# Mutational analysis of a minibinder against a bacterial pyrophosphokinase

The target is 2-amino-4-hydroxy-6-hydroxymethyldihydropteridine pyrophosphokinase from Flavobacteriales, an enzyme of folate synthesis. The site considered here comprises a helical surface and its neighboring strands and loops, with a mixture of charged, polar and hydrophobic side chains.

Target sequence: MSQIYLSIGSNKGNRYSYIKESLDMIRKDVGDIELISKIYETKAWGFESDDFLNLCILVRSKLSPDELLINLKYIENKIGRKFYSHKIKAREIDIDILFYSTKIINKKGLIIPHPRLEIRNFVLVPLNDIASSFNHPILNKSIKQLLEVSTDNDLPKKTLLNLS

Starting binder, 64 residues: MISRLKEKFEFAYWLLVAKGEKPSKKTISLAKKFEKSLKNEKELKKAFKEFLKYMSKKGFLKSQ

Predicted structure:
């Protein structure tokens, strides 16, 4: 069983409903969800229509990294659009792999740990809820330390939304 | 489970074909192996893993 941290975001449509549906599909197709962060809201940059809702989760899974990736892309496609839909301008749900245990993977199409998580408060803030003391295997800093030194201007606001 | 795994395979195959490339003999062979395994969930999972390894090797499986 591998310990997998995921970032989940939505900025279009019924954002809360899409997030809930994604968690249901993750439980069916990926593995057991051990921890769920609070949900945060971040202002849309450049006057996009909707603000982002973001959270992080910890999942235990038997999937290999390749299996994980295809299942997450399948979930994104299933929630947002029909299987063969074209001309998707924006996505209803985004699911990113942050960590796959302590592995470092750098191959075509798959980079783990996520290459920009340490400069993104919309990732670090919810991730700190569930993984404050987890050490980044490349940067050798905890998530708490990465958040403390972050220069990102985004200030995610905790929402009252609950996932139970 | 077999139905949902079949959907995931069809999605993965679509990702490969949607790039406009003619399917290789290896791609067709792996698809036939998957179809022959539809009655056995363990064999079906194995065939799907083999197909995903091929996609990864060819760079068709991307996180972006």
């Amino acid at each position: 069983m591998s310990q997998i941290y995921l970032s989940i975001g939505s900025n279009k449509g019924n954002r809360y409903s899409y997030i809930k549906e994604s968690l249901d599909m993750i439980r069916k197709d990926v593995g057991d969800i051990e921890l769920i962060s609070k949900i945060y809201e971040t202002k849309a940059w450049g006057f996009e229509s909707d603000d982002f809702l973001n959270l992080c989760i910890l999942v235990r899974s038997k999937l290999s990294p390749d299996e994980l990736l295809i299942n997450l892309k399948y979930i994104e496609n299933k929630i947002g659009r029909k299987f063969y839909s074209h001309k998707i301008k924006a996505r209803e749900i985004d699911i990113d792999i942050l960590f796959y245990s302590t592995k470092i993977i750098n191959k075509k199409g798959l980079i783990i740990p996520h290459p920009r998580l340490e400069i993104r408060n919309f990732v670090l803030v919810p991730l700190n809820d569930i993984a404050s003391s987890f050490n980044h295997p490349i940067l050798n800093k905890s998530i708490k330390q990465l958040l403390e030194v972050s220069t990102d201007n985004d200030l995610p606001k905790k929402t009252l939304l609950n996932l139970s | 489970m077999i139905s949902r795994l079949k959907e995931k395979f069809e999605f993965a195959y679509w990702l490969l074909v949607a790039k406009g490339e003619k399917p290789s003999k290896k791609t067709i062979s792996l698809a036939k192996k998957f179809e022959k395994s539809l009655k056995n969930e363990k064999e079906l999972k194995k065939a799907f893993k083999e197909f995903l390894k091929y996609m990864s090797k060819k760079g068709f499986l991307k996180s972006q």

All structures and binding changes are computed from modelled interfaces, not measured. Each mutant is made from, and compared with, the current lead, the best binder up to that point. The first lead is the starting design, which the model cannot place reliably on the target.

## 1. K49E and L52Q

With K49E and L52Q, both in binder helix 3, computed binding goes down. One reverses a charge and the other makes a hydrophobic side chain polar. Neither parent nor mutant has a reliable placement, so contacts cannot explain the decline.

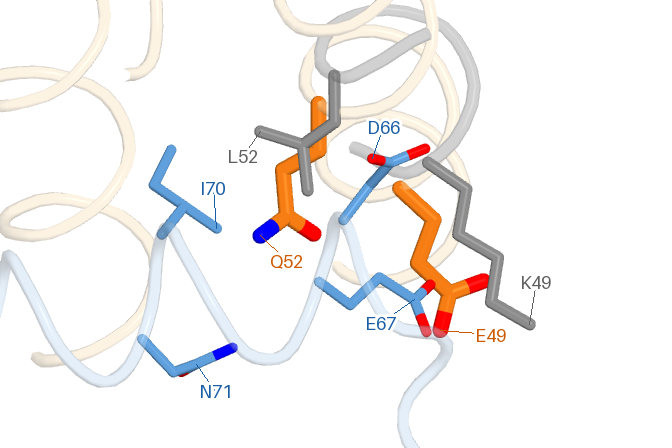
K49E and L52Q near target Asp66, Glu67, Ile70 and Asn71, with old side chains gray, new ones orange and target residues blue. In every panel, a dashed line is a polar contact in that particular model; only those that persist from model to model count as bonds in the text.

## 2. F11Y and S63K

The pair F11Y and S63K is expected to reduce affinity. It adds a hydroxyl to an aromatic ring in binder helix 1 and a positive charge to the C-terminal loop. The binding mode stays unresolved.

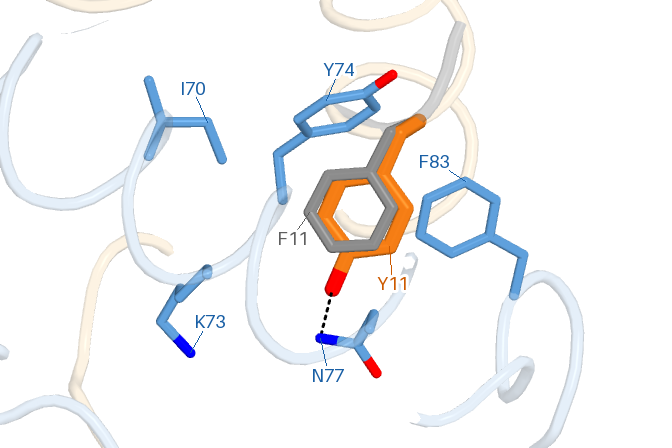
F11Y with target Ile70, Lys73, Tyr74, Asn77 and Phe83.

## 3. R4E and E10T

Combining R4E with E10T is computed to be unfavorable. Binder helix 1 has a positive charge reversed and a negative one removed, but without a dependable complex neither can be linked to a target partner.

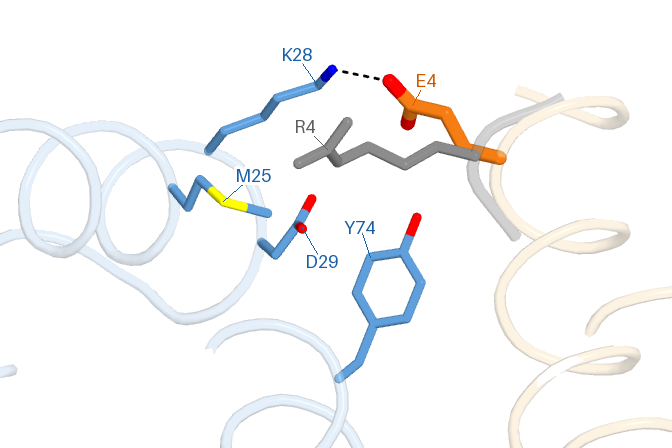
R4E with target Met25, Lys28, Asp29 and Tyr74.

## 4. R4P and G59A

R4P together with G59A is expected to hurt binding. Proline restricts the backbone near the start of binder helix 1, and alanine reduces the freedom of the C-terminal loop. Placement remains uncertain, as does the cause.

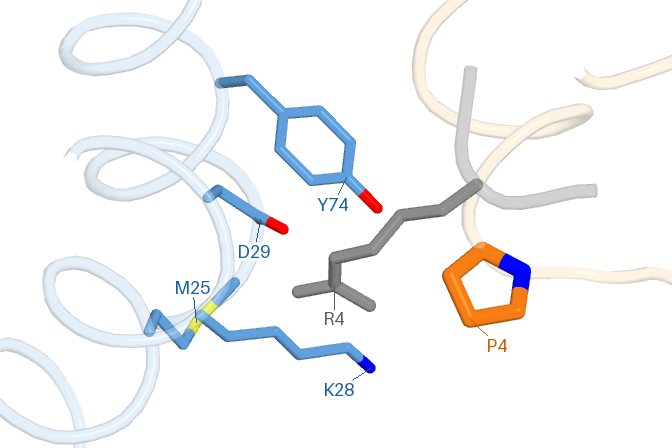
R4P with target Met25, Lys28, Asp29 and Tyr74.

## 5. E7T, E10D and L15I

For E7T, E10D and L15I, computed binding goes down. Each new residue generally favors a helix less than the one it replaces, which might weaken binder helix 1. There are no trustworthy contacts against which to check this idea.

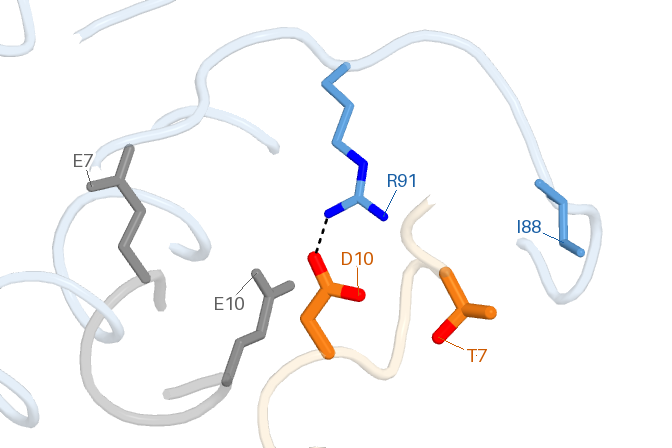
E7T and E10D near target Ile88 and Arg91, with the old binder overlaid on the new pose.

## 6. R4Y

On its own, R4Y is computed to be unfavorable. This isolates a preference for arginine over tyrosine at binder position 4, although the unsettled complex offers no structural reason.

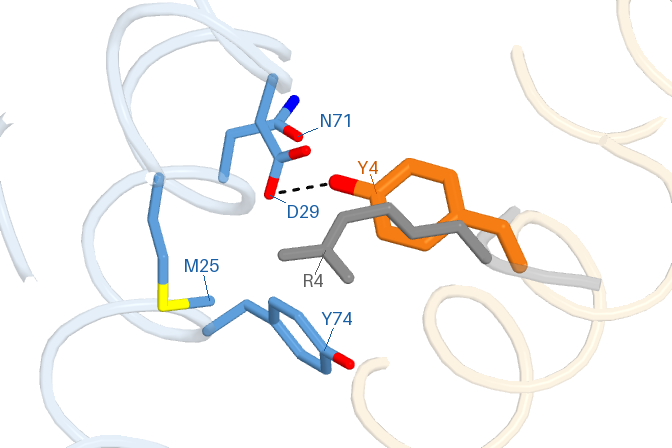
R4Y with target Met25, Asp29, Asn71 and Tyr74.

## 7. G59D

The single mutation G59D is expected to reduce affinity. Glycine permits loop conformations that other residues adopt less easily, but the binder still lacks a credible position on the target. The starting design remains the current lead.

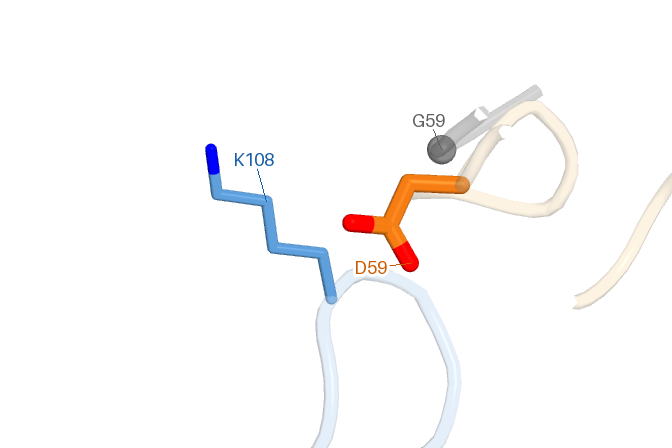
G59D with target Lys108.

## 8. A18E and K49R

A18E and K49R together are expected to enhance affinity, and this mutant becomes the current lead. The model now places the binder with confidence. Binder Arg49 lies against target Glu67 and forms a salt bridge with it, while binder Glu18 makes no lasting contact.

Arginine keeps the charge of lysine but adds a broad guanidinium group well suited to a carboxylate. That is a plausible source of the gain, although the mutations are not separated.

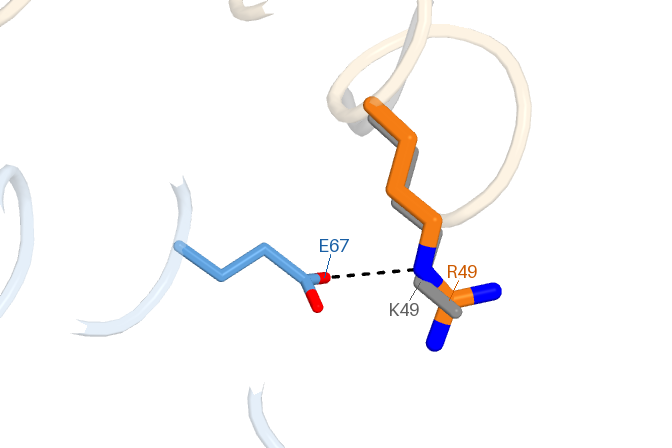
K49R with target Glu67.

## 9. R4Y and M55L

With R4Y and M55L, computed binding goes down sharply and the defined pose is lost. In the current lead, binder Arg4 rests against target Lys28, Asp29 and Tyr74, forming a salt bridge with Asp29 despite the like charge of Lys28. Binder Met55 has no steady partner on the target.

Tyrosine cannot supply that salt bridge. R4Y is therefore the likelier cause, consistent with the predicted declines for the earlier glutamate, proline and tyrosine variants.

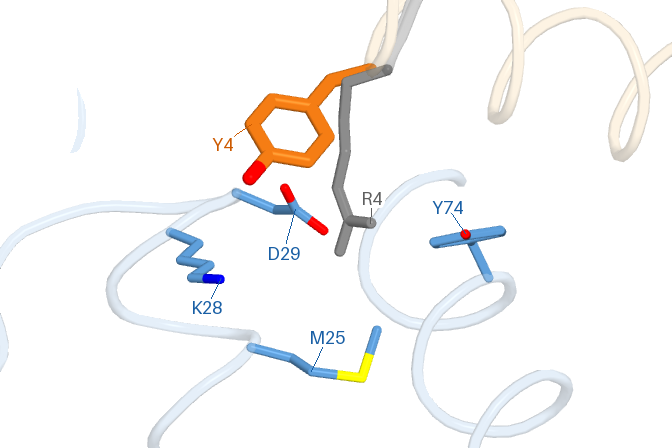
R4Y with target Met25, Lys28, Asp29 and Tyr74.

## 10. L44A, K45R and K57D

The combination of L44A, K45R and K57D is computed to be favorable, and all three are carried forward. None of these helix 3 positions holds a target contact before or after. Elsewhere, binder Phe11 meets target Phe83, and binder Ser63 loses its hydrogen bond to the backbone of target Gly109. These shifts do not clearly explain the gain.

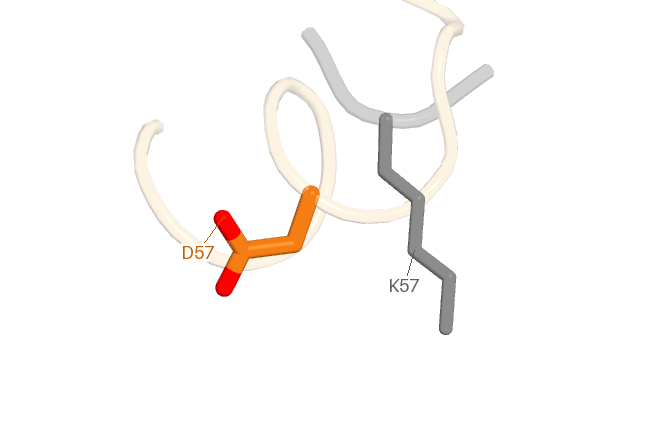
K57D, with no target residue close enough to be drawn.

## 11. R49H, L52W and L61S

R49H, L52W and L61S are expected to hurt binding severely, leaving no reliable complex. In the current lead, binder Arg49 pairs with target Glu67, binder Leu52 fits against target Asp66, Glu67 and Ile70, and binder Leu61 touches target Leu69.

Histidine is shorter than arginine and mostly neutral, tryptophan may crowd the leucine site, and serine gives up hydrophobic surface. Any of these could contribute.

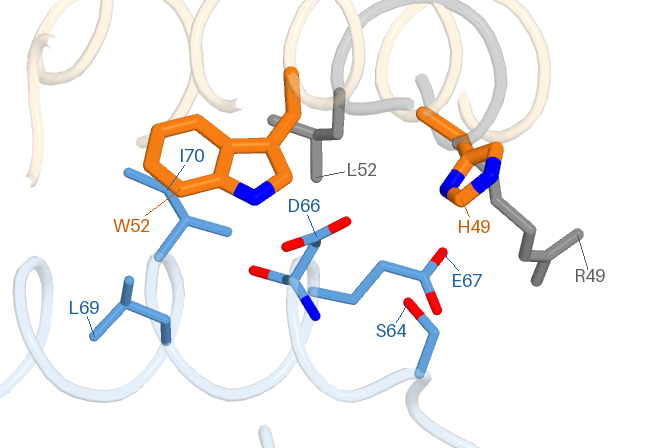
L52W and R49H with target Asp66, Glu67, Leu69 and Ile70.

## 12. R49Q and L52I

Introducing R49Q and L52I is expected to reduce affinity. Binder Gln49 still touches target Glu67, but a hydrogen bond replaces the salt bridge. Binder Ile52 keeps target Asp66 and Ile70 as neighbors and loses Glu67. Both mutations thus appear to loosen the hold on the same glutamate.

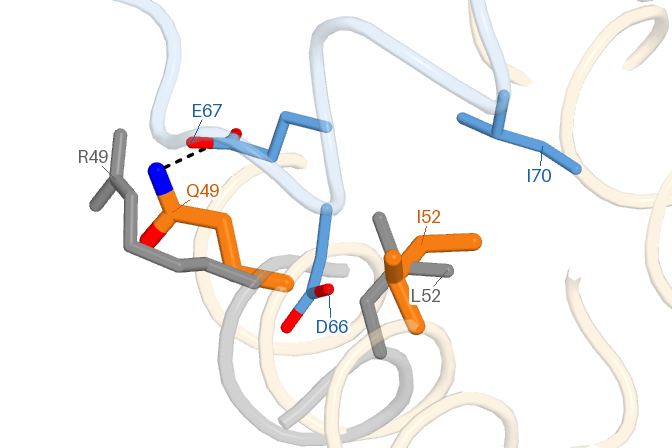
L52I and R49Q with target Asp66, Glu67 and Ile70.

## 13. E7R and E10A

Computed binding goes down with E7R and E10A. Binder Glu7 had a hydrogen bond to target Tyr74, contact with Tyr74 and Phe83, and a salt bridge to Lys78. Arg7 only grazes Tyr74, and binder Ala10 loses the faint contact Glu10 made with target Tyr84.

Binder Arg4 and Trp14 also lose packing against target Asp29 and Ser85, respectively, while binder Ser63 gains contacts with target Leu69 and Gly109. The loss of the Glu7 interactions probably matters most.

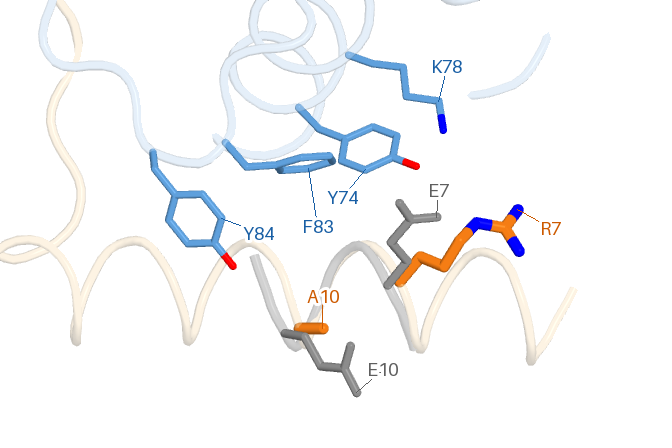
E7R and E10A with target Tyr74, Lys78, Phe83 and Tyr84.

## 14. L15D and R49E

L15D with R49E is computed to be strongly unfavorable, and the binder no longer settles in a definite position. Binder Leu15, which lightly brushed target Ile70 and Lys73, becomes charged. At binder position 49, a negative charge replaces the salt-bridge partner of target Glu67. Repulsion there is plausible, but Asp15 may share responsibility.

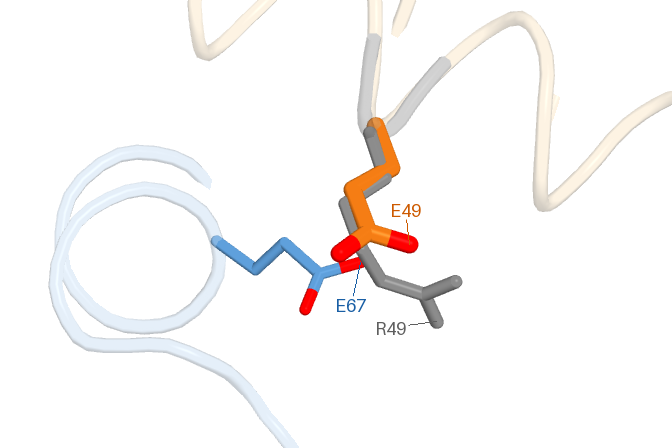
R49E with target Glu67.

## 15. S56I

S56I is expected to help binding and gives a new current lead. Binder Ser56 formed hydrogen bonds with target Asp66 and Lys107. Ile56 instead nestles among target Asp66, Leu69, Lys107, Gly109 and Leu110, and its backbone hydrogen-bonds to that of Gly109.

Binder Phe48 and Leu61 also gain contact with target Ile70, and binder Ser63 with target Leu69, while binder Lys8 loses packing against target Asp29. This isolated mutation suggests that filling the partly hydrophobic recess is worth more than the serine's hydrogen bonds.

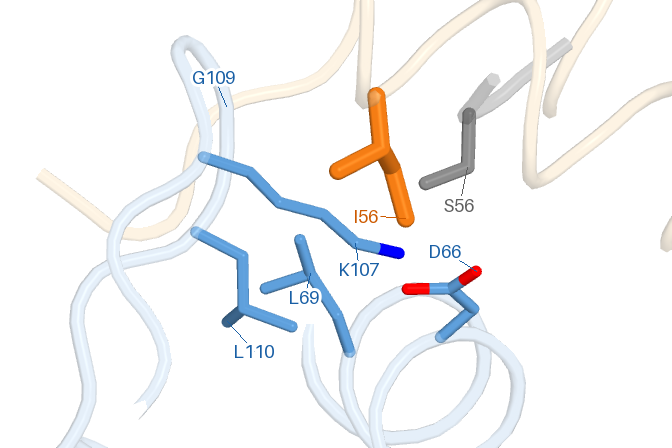
S56I with target Asp66, Leu69, Lys107, Gly109 and Leu110.

## 16. K8L and Q64N

With K8L and Q64N, computed binding goes up, and both are retained. Binder position 8 gives up a salt bridge to target Asp29 and a hydrogen bond to Asn71, and the leucine lies against target Ile70, Asn71 and Tyr74. Nearby, binder Arg4 gains a hydrogen bond to Asn71 and contact with Tyr74.

Binder Gln64 touched target Pro115 and hydrogen-bonded to Arg116. The shorter Asn64 instead hydrogen-bonds to target Lys73, Glu76, Arg91, Asp96 and the backbone of Ile95, and through its own backbone to His114. Binder Phe11, Ala12 and Arg49 lose some packing. Either the hydrophobic contact or the new polar network could account for the gain.

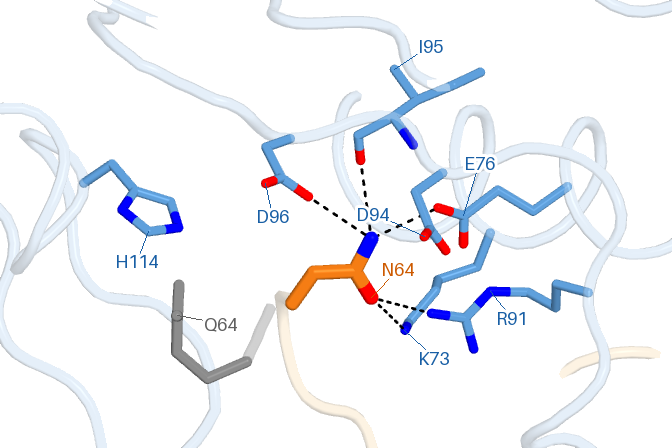
Q64N with target Lys73, Glu76, Arg91, Ile95, Asp96 and His114.

## 17. E10K

E10K leaves computed binding essentially unchanged, and the current lead is kept. Binder Glu10 has no persistent target contact, and Lys10 only skims target Tyr84. Binder Phe11 regains contact with target Phe83. Tolerance of a charge reversal suggests that position 10 is peripheral.

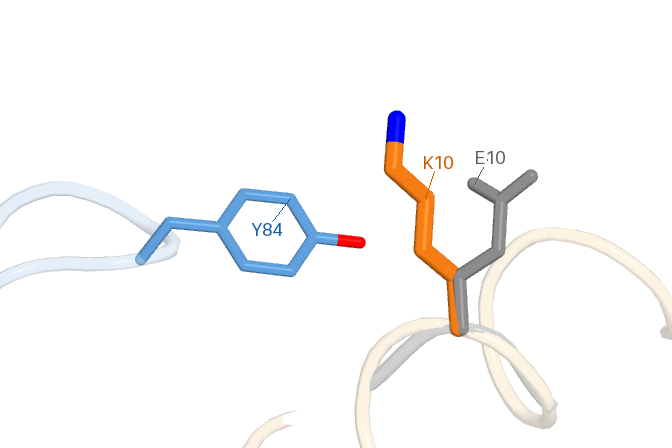
E10K with target Tyr84.

## 18. E35K and M55L

E35K and M55L are expected to enhance affinity, and both are kept. Neither position, in binder helices 2 and 3, engages the target steadily before or after. Binder Ser63 loses contact with target Leu110, and binder Asn64 loses its bonds to target Lys73 and His114, so the contacts do not explain the gain. The tolerance of M55L here further implicates R4Y in mutant 9.

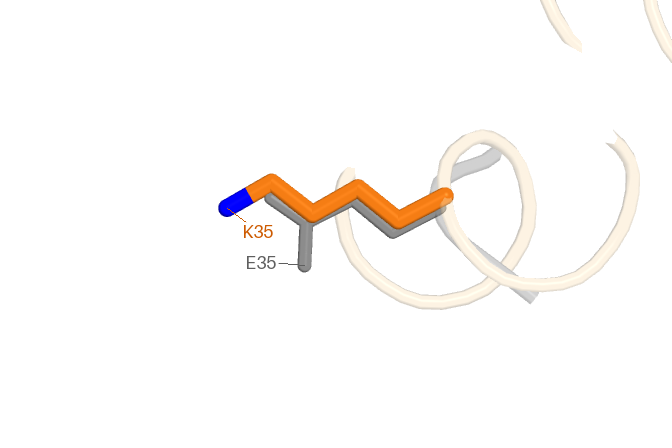
E35K, with no target residue close enough to be drawn.

## The final design

Mutant 18 is the best design overall, with a confidently modelled interface and far better predicted binding than the start. It carries K8L, A18E, E35K, L44A, K45R, K49R, M55L, S56I, K57D and Q64N.

Final sequence: MISRLKELFEFAYWLLVEKGEKPSKKTISLAKKFKKSLKNEKEARKAFREFLKYLIDKGFLKSN

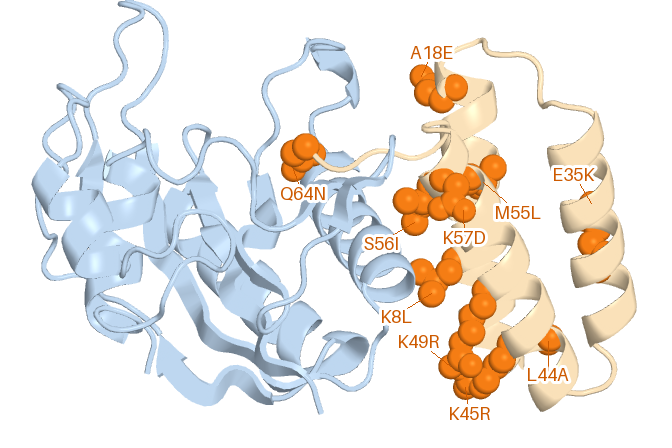
The final complex, with the target pale blue, the binder pale orange and side chains that differ from the start as orange spheres.

## What the predictions favor against this target

The predictions favor hydrophobic coverage of the target helix bearing Leu69, Ile70 and Tyr74. Binder Leu8 and Phe11 meet Tyr74, and binder Phe11, Leu52 and Leu61 surround Ile70. Binder position 56 prefers isoleucine to serine beside target Leu69 and Gly109, the only gain traced to a single mutation.

Complementary polar groups border this core. The model favors arginine at binder positions 4 and 49, opposite target Asp29 and Glu67, and glutamate at position 7, hydrogen-bonded to target Tyr74. Binder Asp57 also pairs with target Lys107 in the final complex. In the binder's tail, backbone hydrogen bonds from Lys62 and Ser63 reach target Lys73 and Gly109, respectively, while the small amide of Asn64 suits the polar cluster of target Glu76, Arg91 and Asp96.

The predictions argue against replacing either arginine, reversing the charge at binder position 7, or putting polar residues at positions 15, 52 and 61. Tryptophan or isoleucine in place of Leu52 also appears only in mutants with lower computed binding. Most of these cautions rest on combined mutations, so the cost of each alone is uncertain.